# Side-chain replacements in a minibinder against a phenylalanine–tRNA ligase domain

The target is the tRNA-binding domain of the phenylalanine–tRNA ligase beta subunit from Bifidobacterium longum. Its site combines a strand available for backbone pairing, a hydrophobic patch and loops bearing acidic residues.

Target sequence: SQVTGPIVVGYVVDATPEPQKNGKTINWCHVDCGDEWNETDEDGNKVPRGIICGAPNMKAGEKVVVTLPGAVLPGDFKIEPRKTYGHISNGMCASERELGLGDNHNGIILLRQYGFSEAEYE

Starting 63-residue binder: MFNVVYIIEKDKKGAERVALIFDKETGKITKQSAYVFLKPNETLEELLERAKKIVEKLVKEFL

Co-folded model of the target and the binder:
């Protein structure tokens, strides 16, 4: 199936590891997706999105692929805000497998791992 | 065909662009990426359609 809805580049401002009682560690992250896609706080200010991420390669300073609430991924998997691990996660940092780009699920996509051409294509 | 995801990015100058991530399924996974930049008087929707045509052209020329 097709991927639909908003999928954007996000910059990971910070990622705080939070060990869980079940022995797993997740990251509570703030991901800057730009003013159009960032969260709006109670004062009306645009702030990075809060996102829970369990991927072992999550790291502050990386550019990642963020699937925003309203996006639909392969398998009719709808992205919604989720209350989890004591936080509200307002998006998901995607892996290649989650986007239907292959079987790689060792971690999320980090854009620096791909070579980007800045030349305009036409 | 290719598996392609179109990802929207606003750069630090405020210009919008599309980052492409695509894969060539020729028995091995090959990942490629590029930027396609918004032209003057072009909407984001038009940019995404142009990006699709760029991918189709690349597939035809290189595979």

The binder's first strand pairs with target Ile7 and Val9, its second covers target Leu101, Tyr114 and Phe116, and its third pairs with target Ser117. All structures and binding effects described here are computed by a predictive model, not measured experimentally. Each design applies replacements to the incumbent, the best binder so far.

## Lysine 31 to tyrosine, tyrosine 35 to histidine

This design is computed to be strongly unfavorable. In the incumbent's third strand, Lys31 forms a salt bridge with target Glu96, and Tyr35 rests against target Phe116 and Glu118. The variant cannot be placed reliably, but losing the charge and shrinking the ring could each contribute.

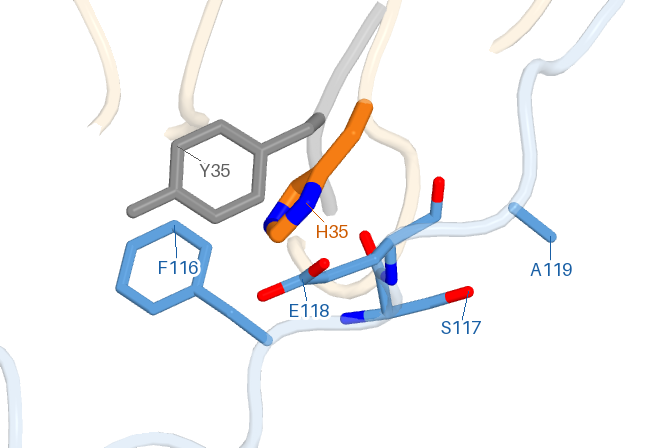
Tyrosine 35 to histidine, overlaid on the incumbent's pose near target Phe116 and Glu118, with the old side chain gray, the new orange and target residues blue. In every panel, a dashed line is a polar contact in that particular model; only those that persist from model to model count as bonds in the text.

## Isoleucine 8 to phenylalanine, valine 36 to glutamate, phenylalanine 37 to glutamate

These replacements are expected to reduce affinity greatly, and the binding geometry becomes uncertain. Binder Ile8 ordinarily pairs with the target strand, while Phe37 contacts target Glu118. The added glutamates may be repelled by that acidic loop.

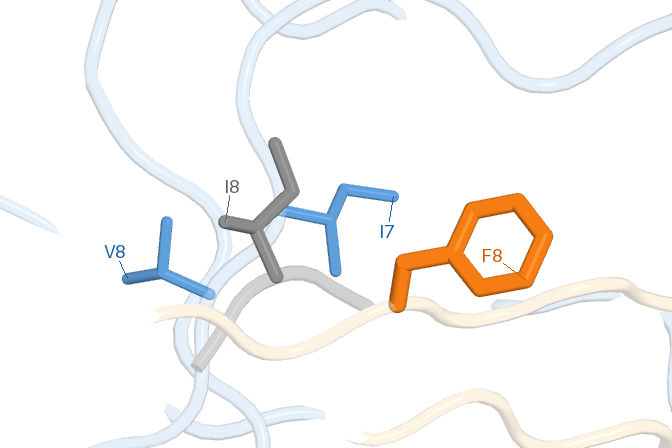
Isoleucine 8 to phenylalanine, overlaid beside target Ile7 and Val8.

## Tyrosine 35 to methionine, arginine 50 to lysine

The pair is computed to be highly unfavorable, with no dependable docking. Methionine removes the ring beside target Phe116. On the binder helix, lysine may not reproduce arginine's salt bridge to target Glu120 and hydrogen bond to the target Tyr121 backbone.

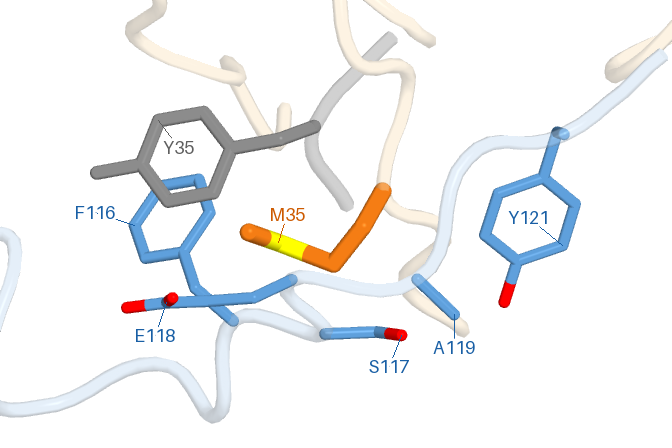
Tyrosine 35 to methionine, overlaid near target Phe116, Glu118 and Tyr121.

## Valine 4 to isoleucine, arginine 17 to tyrosine, glutamine 32 to glutamate

A large reduction in affinity is expected. Binder Val4 and Gln32 contribute little contact, and replacing Arg17 removes a like charge near target Lys63. The old contacts therefore do not explain the result, and the new ones are uncertain.

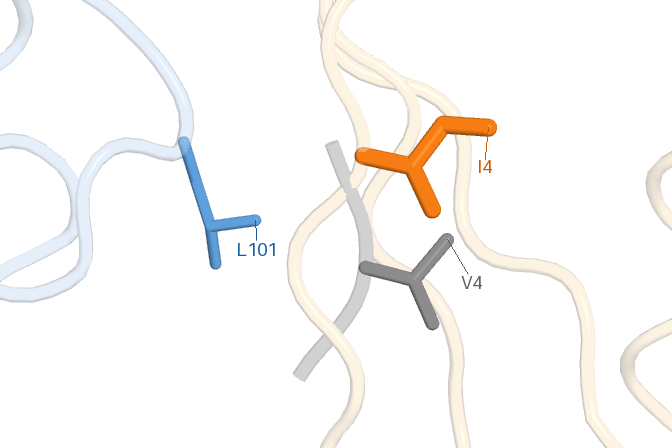
Valine 4 to isoleucine, overlaid near target Leu101.

## Lysine 24 to valine, alanine 34 to histidine

This design is computed to be favorable and becomes the incumbent. Where Ala34 touched target Tyr121, His34 hydrogen-bonds to target Ser117 and contacts Ala119. Binder Ser33 and Tyr35 gain backbone bonds to those two residues, although Arg50 loses its salt bridge. Better pairing of the third strand may explain the gain. Val24, like the lysine before it, makes no persistent target contact, but could act indirectly.

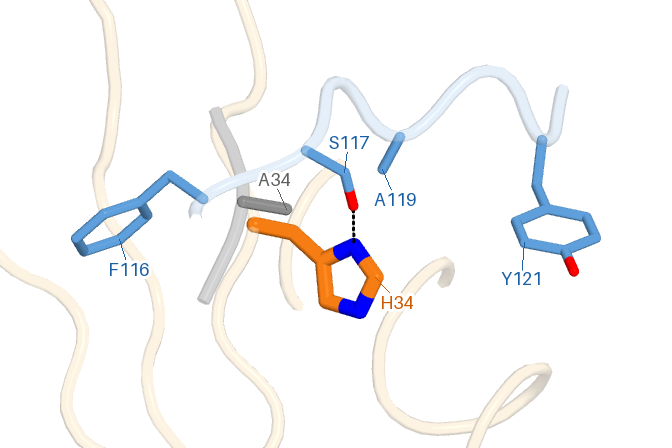
Alanine 34 to histidine beside target Ser117, Ala119 and Tyr121.

## Valine 5 to lysine, isoleucine 21 to threonine, lysine 31 to histidine

Together these are expected to reduce affinity sharply, and no trustworthy complex emerges. Binder Val5 and Ile21 cover target Leu99, Leu101, Tyr114 and Phe116, a surface probably ill suited to charged or small polar groups. Histidine is also unlikely to preserve the salt bridge to target Glu96.

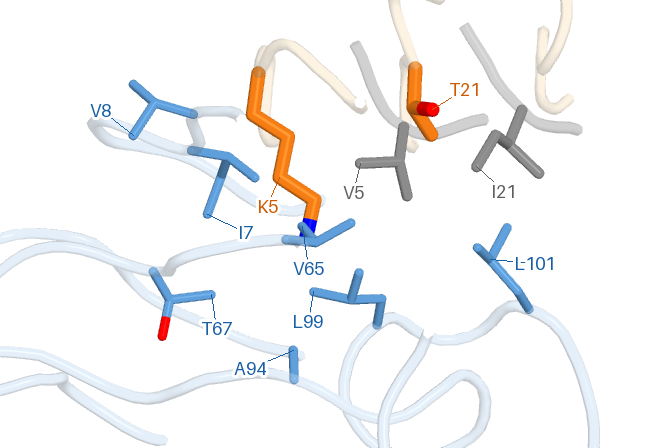
Valine 5 to lysine and isoleucine 21 to threonine, overlaid near target Ile7, Leu99 and Leu101.

## Valine 4 to isoleucine, histidine 34 to alanine

The computed effect is strongly unfavorable, with the binder's placement unresolved. Alanine cannot make the side-chain hydrogen bond to target Ser117. Binder Val4 only grazes target Gln2, yet Ile4 has now appeared in two poorly ranked designs and may share responsibility.

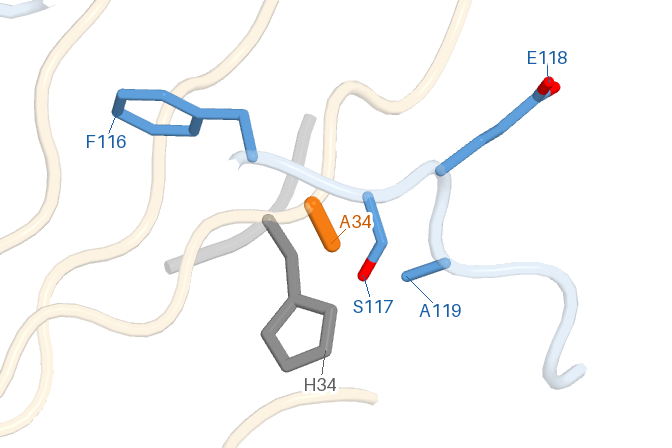
Histidine 34 to alanine, overlaid beside target Ser117 and Ala119.

## Alanine 19 to methionine, leucine 58 to lysine

This pair is expected to reduce affinity substantially. In the incumbent, Ala19 on the second strand meets target Phe116, and helical Leu58 meets target Tyr121. Either nonpolar contact may be disturbed, but without a reliable structure the cause remains open.

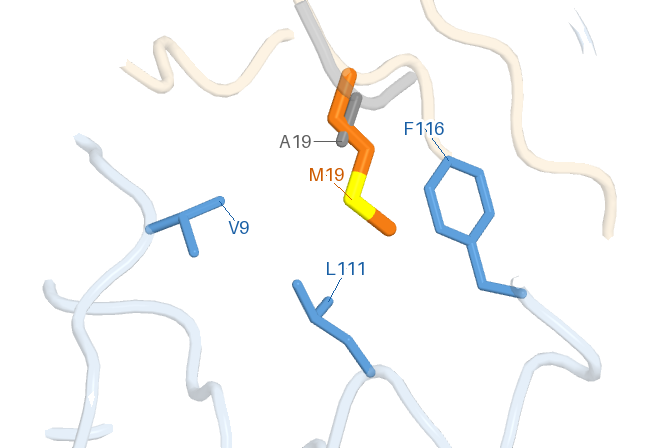
Alanine 19 to methionine near target Val9, Leu111 and Phe116.

## Isoleucine 8 to methionine, arginine 17 to glutamine, lysine 57 to phenylalanine

The design is computed to be very unfavorable and lacks a credible binding mode. Binder Ile8 pairs with the target strand and touches target Trp37, Arg17 lies near target Lys63, and Lys57 contacts target Tyr121. Flexible methionine might support the strand less well, though these contacts offer no clear explanation.

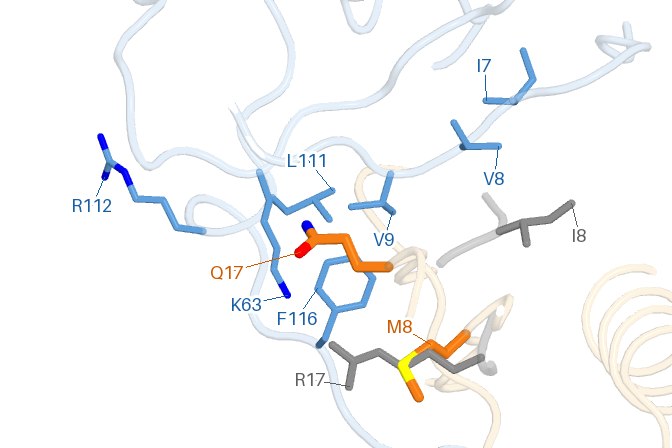
Isoleucine 8 to methionine and arginine 17 to glutamine, overlaid near target Ile7, Val9 and Lys63.

## Asparagine 3 to glutamate, lysine 31 to glutamine

Affinity is expected to fall steeply, and the new contacts cannot be assigned. Binder Asn3 hydrogen-bonds to the target Gly100 backbone, while Lys31 engages target Glu96 and Leu101. Glutamate lacks asparagine's donor group and glutamine lacks lysine's charge, so both attachments may weaken.

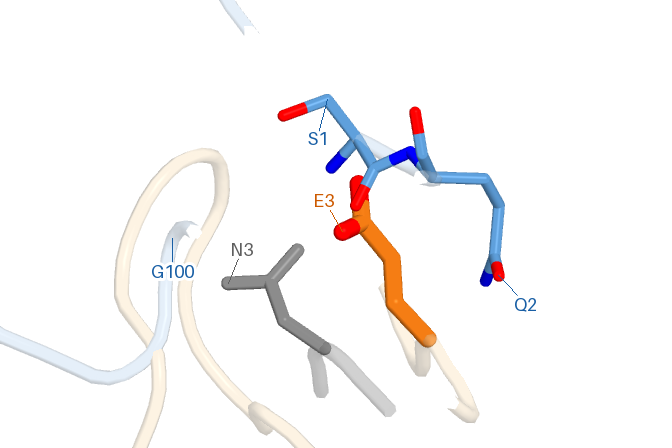
Asparagine 3 to glutamate, overlaid near target Ser1, Gln2 and Gly100.

## Alanine 19 to tyrosine, aspartate 23 to methionine

These replacements are expected to enhance affinity greatly, and both are carried forward. Ala19 reached only target Phe116, whereas Tyr19 also reaches Val9 and Leu111. Met23 lies against target Leu101, which aspartate merely brushed. Together they plausibly let the second strand bury more hydrophobic surface. Elsewhere, binder Lys10 and Lys12 gain salt bridges to target Glu36 and Asp32, while binder Lys57 and Leu58 leave target Tyr121.

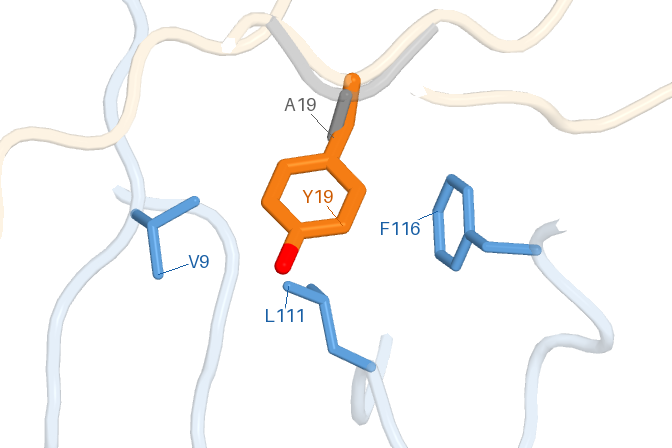
Alanine 19 to tyrosine among target Val9, Leu111 and Phe116.

## Methionine 23 to aspartate, glutamate 25 to lysine, histidine 34 to alanine

This combination is computed to be strongly unfavorable. Asp23 retains only a glancing contact with target Leu101, and Ala34 loses histidine's hydrogen bonds to target Ser117. Binder position 25 has no stable contact in either form, making the two reversions the likelier causes.

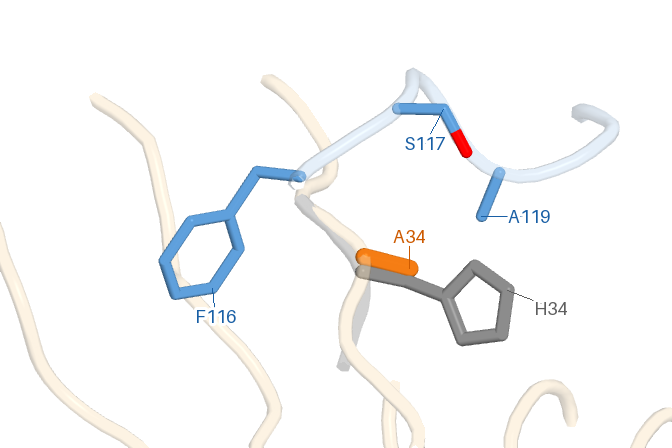
Histidine 34 to alanine beside target Phe116, Ser117 and Ala119.

## Isoleucine 8 to leucine, lysine 10 to arginine

The computed effect is essentially neutral, so the incumbent stays. Leu8 preserves the backbone pairing and the contact with target Trp37. In the following binder loop, Arg10 keeps the salt bridge to target Glu36. Conserved chemistry probably accounts for the tolerance.

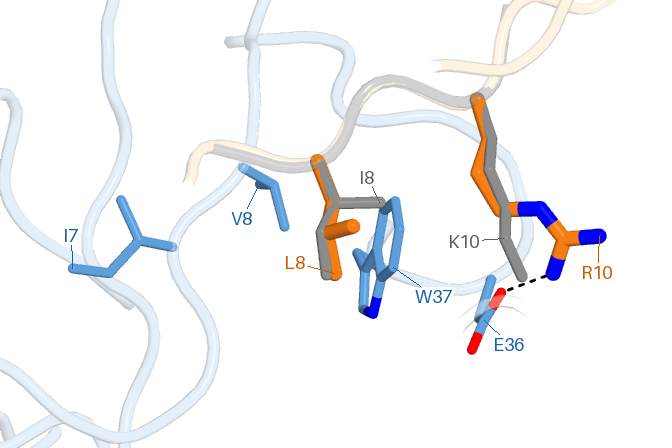
Isoleucine 8 to leucine and lysine 10 to arginine near target Ile7, Glu36 and Trp37.

## Asparagine 3 to glutamine, glutamate 25 to lysine, phenylalanine 37 to threonine

This design is expected to enhance affinity and becomes the incumbent. The longer Gln3 hydrogen-bonds to the backbone of target Ser1 instead of Gly100 and adds contact with Leu101. Thr37 largely relinquishes target Glu118. Lys25 makes no lasting contact, although its charge may suit the acidic target. Their separate contributions are unresolved.

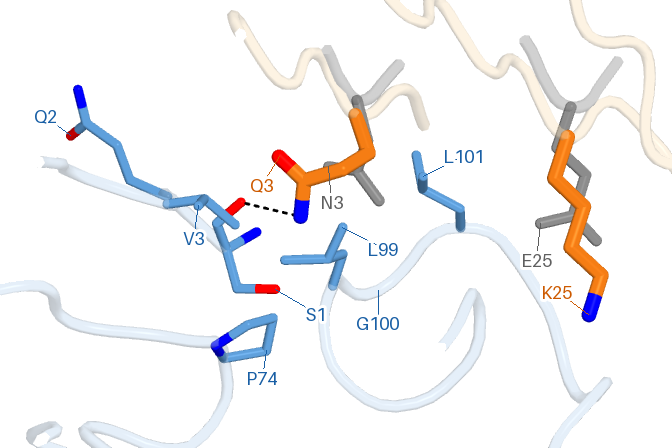
Asparagine 3 to glutamine and glutamate 25 to lysine, with target Ser1, Gly100 and Leu101.

## Methionine 23 to aspartate, histidine 34 to alanine

The double reversion is computed to be highly unfavorable. Packing against target Leu101 fades, and target Ser117 loses hydrogen bonds to both binder position 34 and the Ser33 backbone. With binder Lys25 unchanged, the loss belongs to this pair, though it cannot be divided between them.

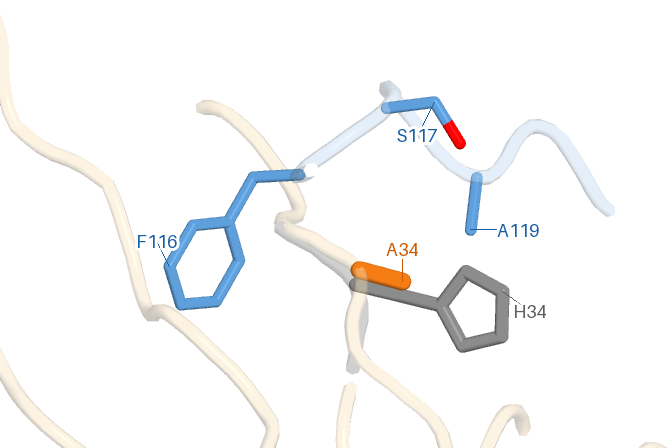
Histidine 34 to alanine near target Phe116, Ser117 and Ala119.

## Isoleucine 7 to methionine, isoleucine 21 to alanine

These replacements are expected to reduce affinity severely, leaving no well-defined complex. Binder Ile7 nestles among target Ile7, Val8, Val9 and Val65, and binder Ile21 spans target Leu101, Tyr114 and Phe116. Methionine may fit less snugly, and alanine probably leaves a cavity.

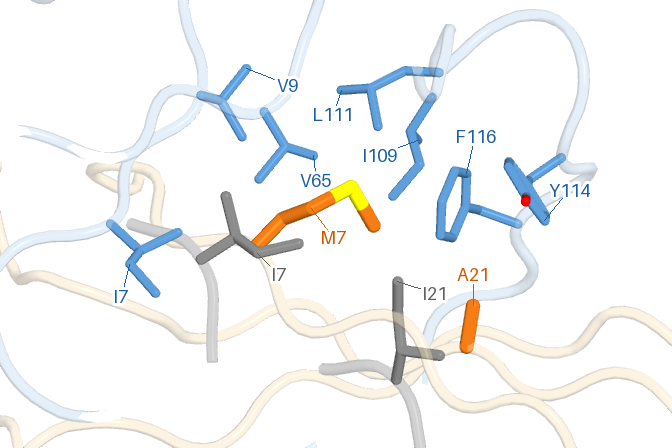
Isoleucine 7 to methionine and isoleucine 21 to alanine, overlaid near target Val9, Val65, Tyr114 and Phe116.

## The resulting binder and the target's preferences

The best design carries Gln3, Tyr19, Met23, Val24, Lys25, His34 and Thr37. It is computed to be far more favorable than the start, with a confidently predicted interface.

Final sequence: MFQVVYIIEKDKKGAERVYLIFMVKTGKITKQSHYVTLKPNETLEELLERAKKIVEKLVKEFL

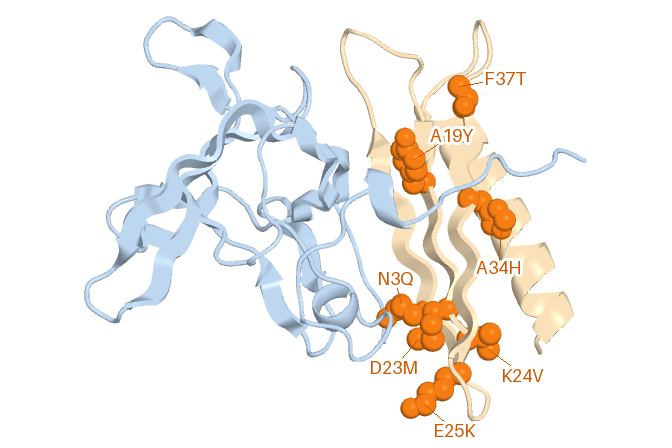
The final complex, with the target pale blue, the binder pale orange and side chains differing from the start as orange spheres.

The predictions favor a sheet paired at both edges: binder position 8, as isoleucine or leucine, with target Ile7 and Val9, and binder Ser33 and Tyr35 with target Ser117 and Ala119. Between these edges, they favor branched hydrophobic residues at binder positions 5, 7 and 21, tyrosine at 19 and methionine at 23. Around the rim, the preferred binder has an amide at 3, a hydrogen-bonding histidine at 34, and positive charges at 10 and 31 facing target Glu36 and Glu96.

The predictions argue against charged or undersized residues over the hydrophobic patch and against giving up binder Lys31 or Tyr35. Because every design combines replacements, these preferences for individual positions remain inferences.